# Fitting a helical minibinder to the kinase RsbW

A surface that mixes charged and greasy groups poses a chemical problem: a binder must cover the nonpolar patches while replacing the water it strips from the polar ones. The site considered here, on the serine-protein kinase RsbW from Mycobacteriales, was such a surface, built mostly from helices.

Target sequence: MATLFGGDDSRTDSSISTAGARMEELLFTDEPADADRASELRRELGDWLNELGVDPDRAYDVVLATYEAIANSVEHAYRDHTDRGTLDIRVLCGAQGRIDVKVTDRGDWATRNSDPNRGRGVPLMRALADTAAVTSDQNGTTVHMIWDAIGTS

Starting binder, 92 residues: MRFEWNEEAFEEVIEELEERRDALIESVLKNKKAGKYDSKLRKEIRELQKEKIEFKEKARKEFNKARKNGDGDDEEFRFDLGGKDYFFFYRN

All structures and effects on binding came from computer prediction and are best read as informed guesses, since nothing was measured. Each mutant was made from the running best, initially the starting binder, and compared with it.

## The polar rim and its nonpolar neighbors

The first mutant combined R21F and R42K. Binder Arg21 had grazed target Glu68 and Leu124, while binder Arg42 formed a salt bridge to target Asp61 and hydrogen bonds to the backbone of Ala127 and Leu128. The predicted consequence for complex formation was a loss. Lys42 kept the bridge and the Leu128 bond but missed Ala127, and Phe21 found no steady partner. Lysine may span fewer acceptors than arginine's forked tip, though either mutation could be responsible.

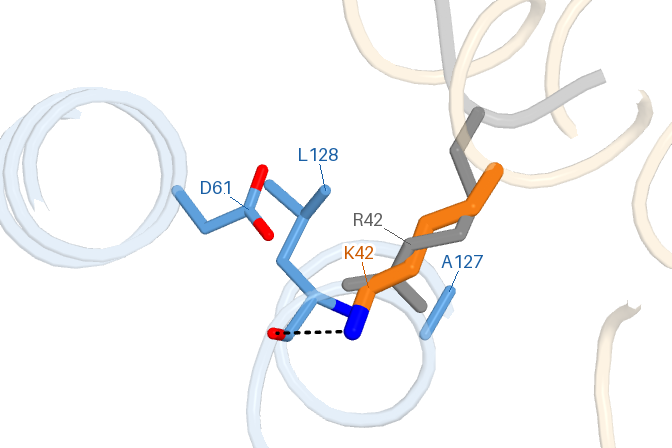
R42K beside target Asp61, Ala127 and Leu128, with the old side chain gray, the new one orange and target residues blue. Throughout, dashed lines are the polar contacts of just the one model drawn; some don't hold up in repeat predictions, and the text doesn't count them.

I45S and N64H changed binder Ile45, which brushed target Leu124, and binder Asn64, which had no steady contact. Predicted binding strength was far lower than for the running best. His64 gained a hydrogen bond to target Asp36, but Ser45 made no lasting contact. A small polar residue may have left the nonpolar patch poorly covered.

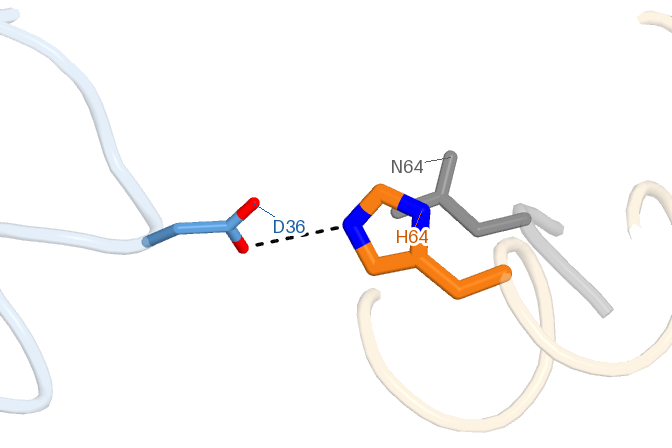
N64H with target Asp36.

K52R and E57A came next. Binder Lys52 had paired with target Glu68, and binder Glu57 with target Ser39 and Arg42. In the model, this mutant greatly underperformed the running best. Arg52 retained its salt bridge, Ala57 lost its partners, and binder Arg60 let go of target Ala35 and Asp36. This polar network may have loosened, although neither mutation was isolated.

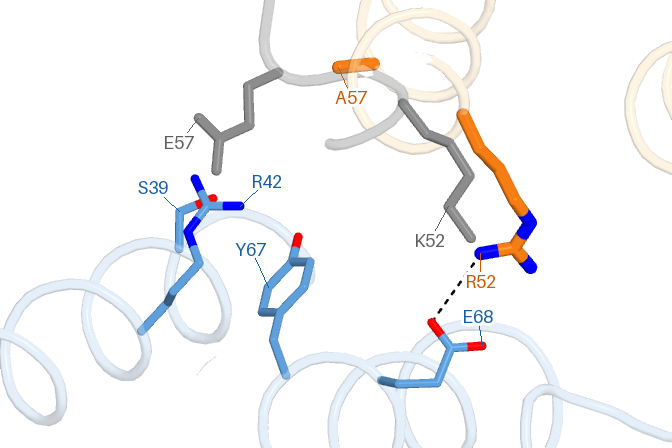
E57A and K52R with target Ser39, Arg42, Tyr67 and Glu68.

K32Q replaced the binder lysine that hydrogen-bonded to the backbone of target Arg126, Ala129 and Asp130, while I45W replaced the isoleucine beside target Leu124. Once they were introduced, the predicted interaction weakened sharply. No reliable binding arrangement emerged, so crowding by tryptophan and loss of the lysine's charge remained only possibilities.

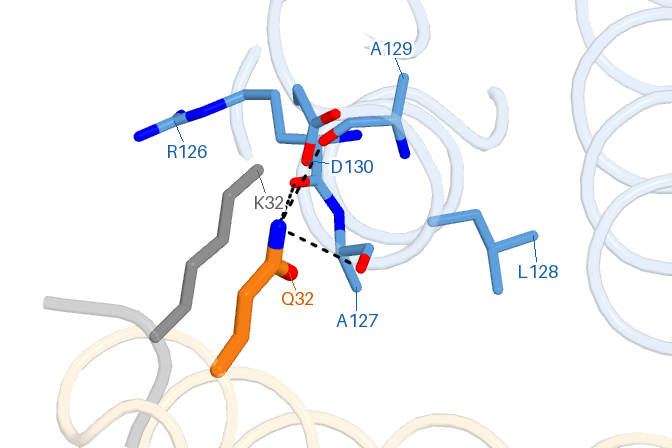
K32Q with target Arg126 through Asp130.

K32Y was paired with R60F, which removed the binder arginine engaging target Ala35, Asp36 and Ser39. These swaps gave a much weaker predicted binder. Tyr32 had no stable contact, and Phe60 merely rested on Ala35. Aromatic rings were probably poor substitutes for flexible, positively charged hydrogen-bond donors.

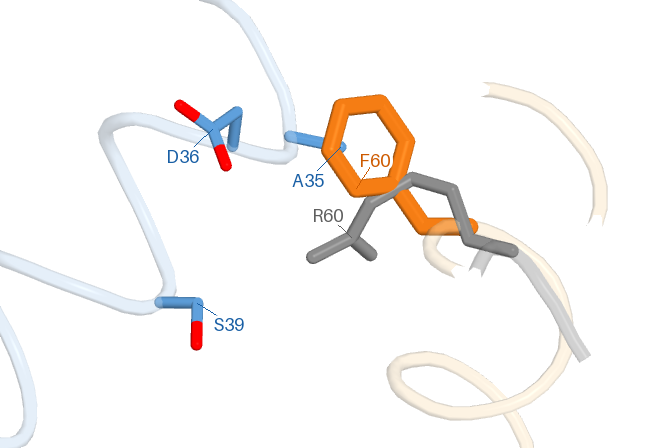
R60F with target Ala35, Asp36 and Ser39.

## The Leu124 patch and the central helical face

I25Y and K56R altered binder Ile25, which lay against target Pro123, Leu124 and Ala127, and binder Lys56, which paired with target Glu75. The mutant was expected to grip far more loosely than the running best. The binder shifted, with Tyr25 contacting target Gly121 and Leu124 and hydrogen-bonding to Glu68. Arg56 kept its bridge but approached target Arg79, so both excess bulk and charge repulsion were plausible causes.

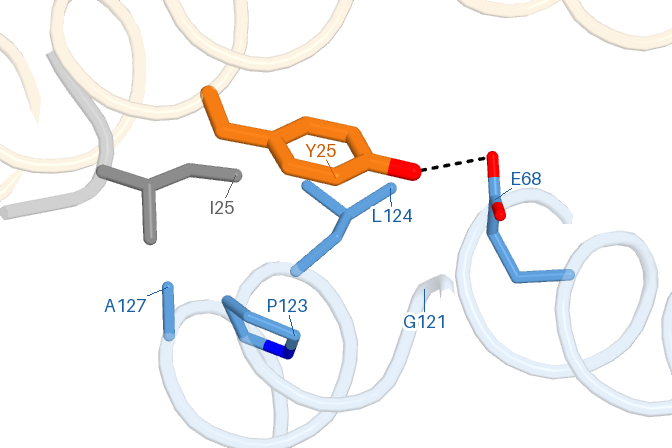
I25Y with target Glu68, Gly121, Pro123, Leu124 and Ala127.

E47K and K50Q changed binder Glu47, which had no steady partner, and binder Lys50, which skimmed target Tyr60. The computed effect on complex formation was roughly nil. Lys47 remained unengaged, and Gln50 only grazed target Arg42, Tyr60 and Leu64, apparently too lightly to matter.

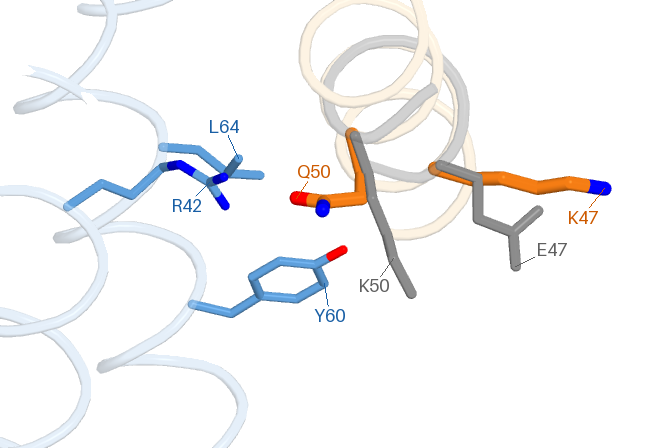
K50Q and E47K with target Arg42, Tyr60 and Leu64.

I25L reshaped the binder side chain on the Leu124 patch, and E57P removed the glutamate that engaged target Ser39 and Arg42. Modelled binding strength fell far below that of the running best. The binder moved: Leu25 missed target Ala127, Pro57 only brushed target Ala35, and binder Arg42 lost its backbone bonds. Leucine's different branching or proline's tendency to distort helices could have contributed.

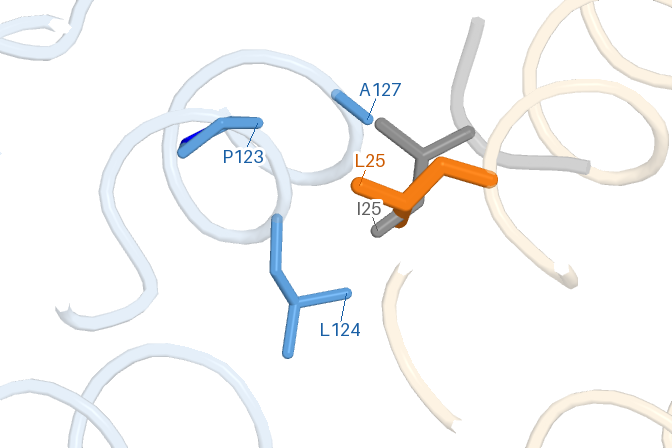
I25L with target Pro123, Leu124 and Ala127.

I53Y enlarged binder Ile53, which sat against target Arg42 and Tyr67, and R60M neutralized the binder's partner for target Asp36. This mutant was predicted to underperform the running best. Tyr53 contacted target Leu64 and Tyr67 and hydrogen-bonded to Glu68, which lost its bridge to binder Lys52. Met60 held nothing steadily, so the new contacts probably did not repay the lost ones.

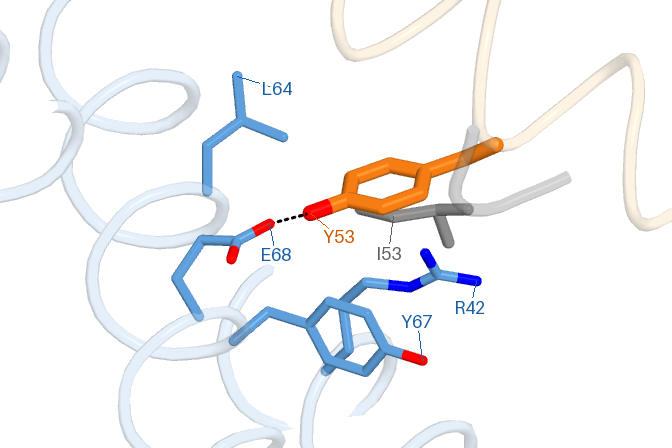
I53Y with target Arg42, Leu64, Tyr67 and Glu68.

R46K and Q49Y changed the center of the interface. Binder Arg46 had bridged target Asp57 and Asp61 while lying on Tyr60 and Leu64; binder Gln49 had touched target Leu64 and Leu124 and hydrogen-bonded to Glu68. With both introduced, the computed interaction weakened greatly. The model could not place the binder with confidence, leaving no contacts to explain why.

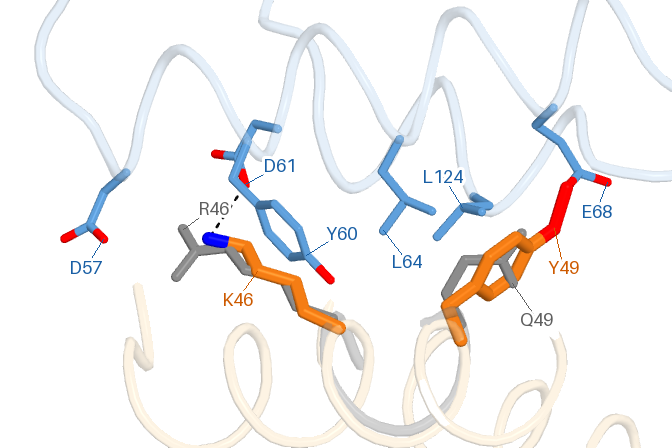
R46K and Q49Y with target Asp57, Tyr60, Asp61, Leu64, Glu68 and Leu124.

R21Y and K50L replaced two lightly engaged binder residues, Arg21 near target Glu68 and Leu124, and Lys50 near target Tyr60. The swaps produced a far weaker binder in the prediction. Tyr21 had no firm contact, and Leu50 just skimmed target Arg42 and Tyr60. The binder shifted, bringing its Glu18 and Asp22 near target Glu75 and Glu68, so repulsion between acids may have contributed.

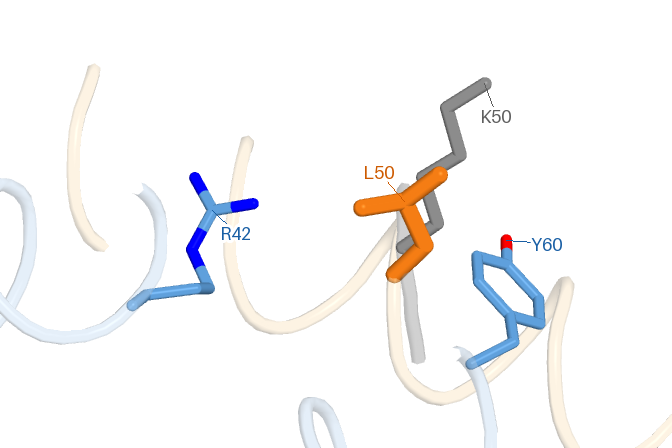
K50L with target Arg42 and Tyr60.

I25V trimmed the binder isoleucine on the Leu124 patch, while E57P again removed the partner of target Ser39 and Arg42. The expected grip was about as tight as that of the running best. Val25 retained target Pro123, Leu124 and Ala127, while Pro57 had no steady contact and the bridges from binder Lys52 and Lys56 disappeared. Because the leucine mutant also carried Pro57, the comparison pointed to position 25, where valine shares isoleucine's branching close to the backbone. It also suggested that binder Glu57 was not indispensable.

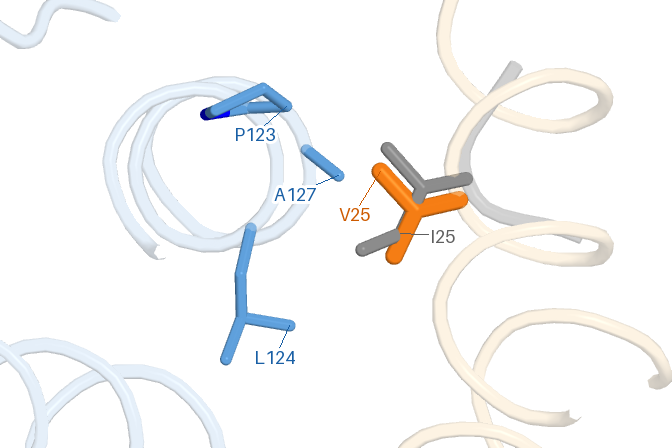
I25V with target Pro123, Leu124 and Ala127.

## Around target Asp61 and Tyr60

R42L removed the binder arginine linking target Asp61 to the Ala127 and Leu128 backbone, and Q49H replaced the binder glutamine touching target Leu64, Glu68 and Leu124. Complex formation suffered in the prediction. Leu42 only grazed Ala127 and Leu128, and His49 kept just Leu64. Both positions had given up polar bonds, a likely cost.

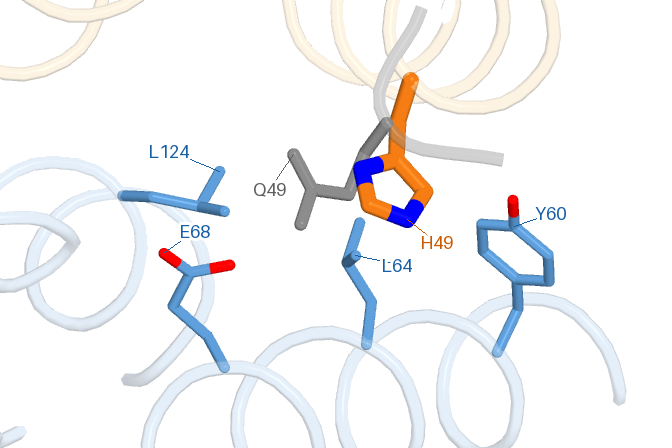
Q49H with target Tyr60, Leu64, Glu68 and Leu124.

R21N and R42W replaced the binder arginines beside target Glu68 and Asp61, respectively. Binding strength was computed to be lower than for the running best. Asn21 made no steady contact, while Trp42 lay against target Ala127 and Leu128 without arginine's bridge or backbone bonds. Like lysine and leucine, tryptophan seemed unable to do arginine's whole job, though each had come with another mutation.

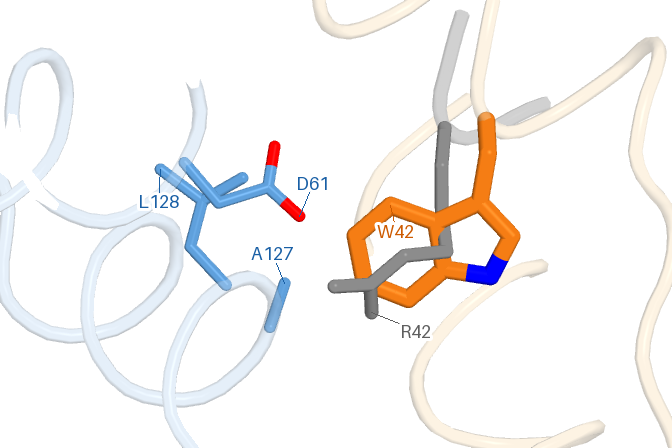
R42W with target Asp61, Ala127 and Leu128.

A34K and K50M changed binder Ala34, which had no steady contact, and binder Lys50, at the edge of target Tyr60. This mutant outperformed the running best in the model and took its place, carrying both mutations forward. Lys34 stayed unengaged, and Met50 lightly touched target Arg42, Tyr60 and Leu64. Glutamine had made similar contacts without a gain, so the contacts did not explain the result or assign the credit.

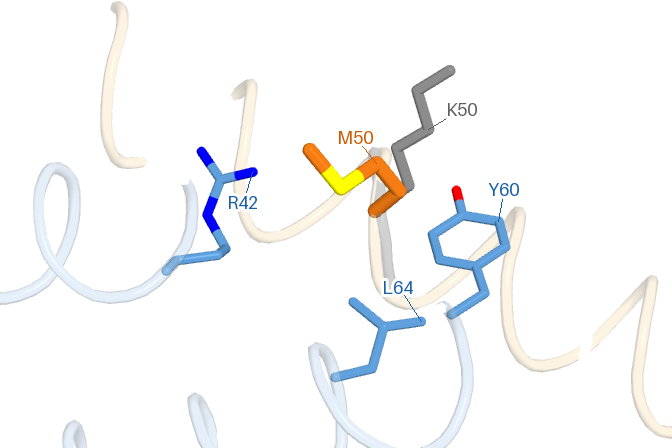
K50M with target Arg42, Tyr60 and Leu64.

R46M and M50D then replaced the binder arginine bridging target Asp57 and Asp61 and the new methionine near target Tyr60. Once they were in place, the modelled interaction weakened. Met46 lay against target Arg42, Tyr60, Leu64 and Tyr67, while Asp50 bridged to target Arg42 and hydrogen-bonded to Tyr67. However, the binder shifted and its first helix lost packing on target Arg126 and Ala127, suggesting that Arg46 had helped hold it in register.

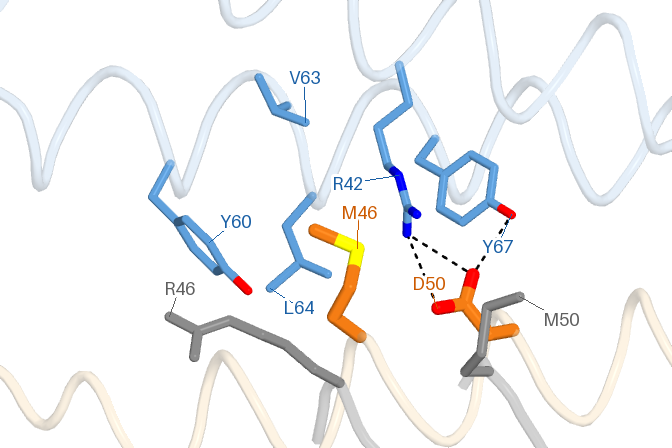
R46M and M50D, with the old binder overlaid on the new pose, beside target Arg42, Tyr60, Val63, Leu64 and Tyr67.

## Target Pro123 to Leu128

I45L changed binder Ile45, which grazed target Leu124 and Leu128, and K84A changed a binder strand residue with no steady contact. The swaps yielded a stronger predicted binder, which became the running best with both retained. Leu45 settled against Leu124, while Ala84 remained unengaged. Target Ala127 now touched binder Lys32 instead of Ile25, and Lys32 released target Asp130. Better nonpolar packing was a plausible cause, although K84A could also have contributed.

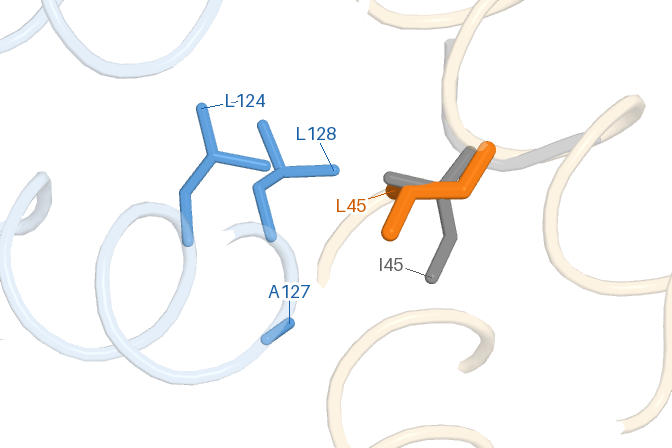
I45L with target Leu124, Ala127 and Leu128.

I25V shortened binder Ile25, now resting on target Pro123 and Leu124, and S39K replaced binder Ser39, which had no steady partner. The predicted grip roughly matched that of the running best, so neither was kept. Val25 preserved the packing and Lys39 found no partner, again suggesting that valine could stand in for isoleucine.

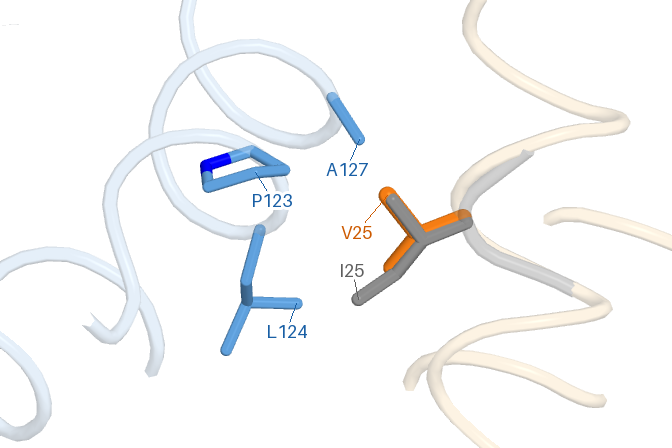
I25V with target Pro123, Leu124 and Ala127.

## What the site asks of a binder

The overall best carried A34K, I45L, K50M and K84A. It had a confidently modelled interface and was predicted to bind better than the starting binder.

Final sequence: MRFEWNEEAFEEVIEELEERRDALIESVLKNKKKGKYDSKLRKELRELQMEKIEFKEKARKEFNKARKNGDGDDEEFRFDLGGADYFFFYRN

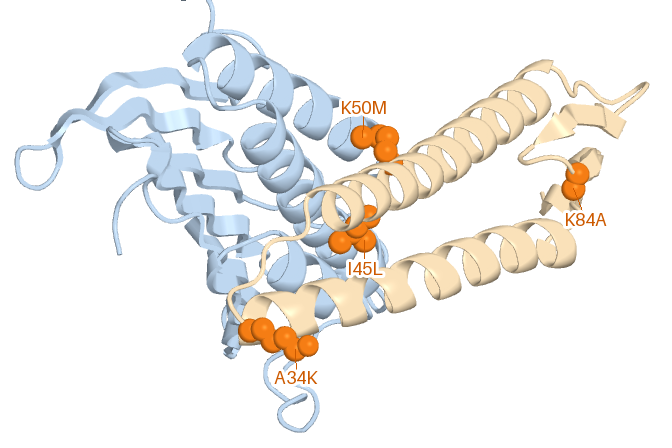
The final complex, with the target pale blue, the binder pale orange and side chains that differ from the start as orange spheres.

The predictions favored modest aliphatic side chains over target Pro123, Leu124 and Ala127: isoleucine or valine at binder position 25 and leucine at 45, alongside Val28 and Leu29. In the center, they favored binder Gln49 against target Leu64, Glu68 and Leu124, with binder Met50 and Ile53 covering target Arg42, Tyr60 and Tyr67.

Around this packing, they favored long, positively charged binder residues: Lys32 and Arg42 for the exposed backbone within target Arg126 to Ala129, Arg42 and Arg46 for the target's Asp57 and Asp61 patch, and Arg60 for target Asp36. Binder Arg21 ended up paired with target Glu68, whereas the bridges from binder Lys52, Lys56 and Glu57 appeared more negotiable.

Since the mutations came in pairs, most individual preferences remain inferences. Still, the predictions argued against introducing aromatic rings at the interface, stripping the charge from those long anchors, or placing leucine at binder position 25 or serine at 45. New contacts were no guarantee of better predicted binding, particularly when the binder shifted to make them.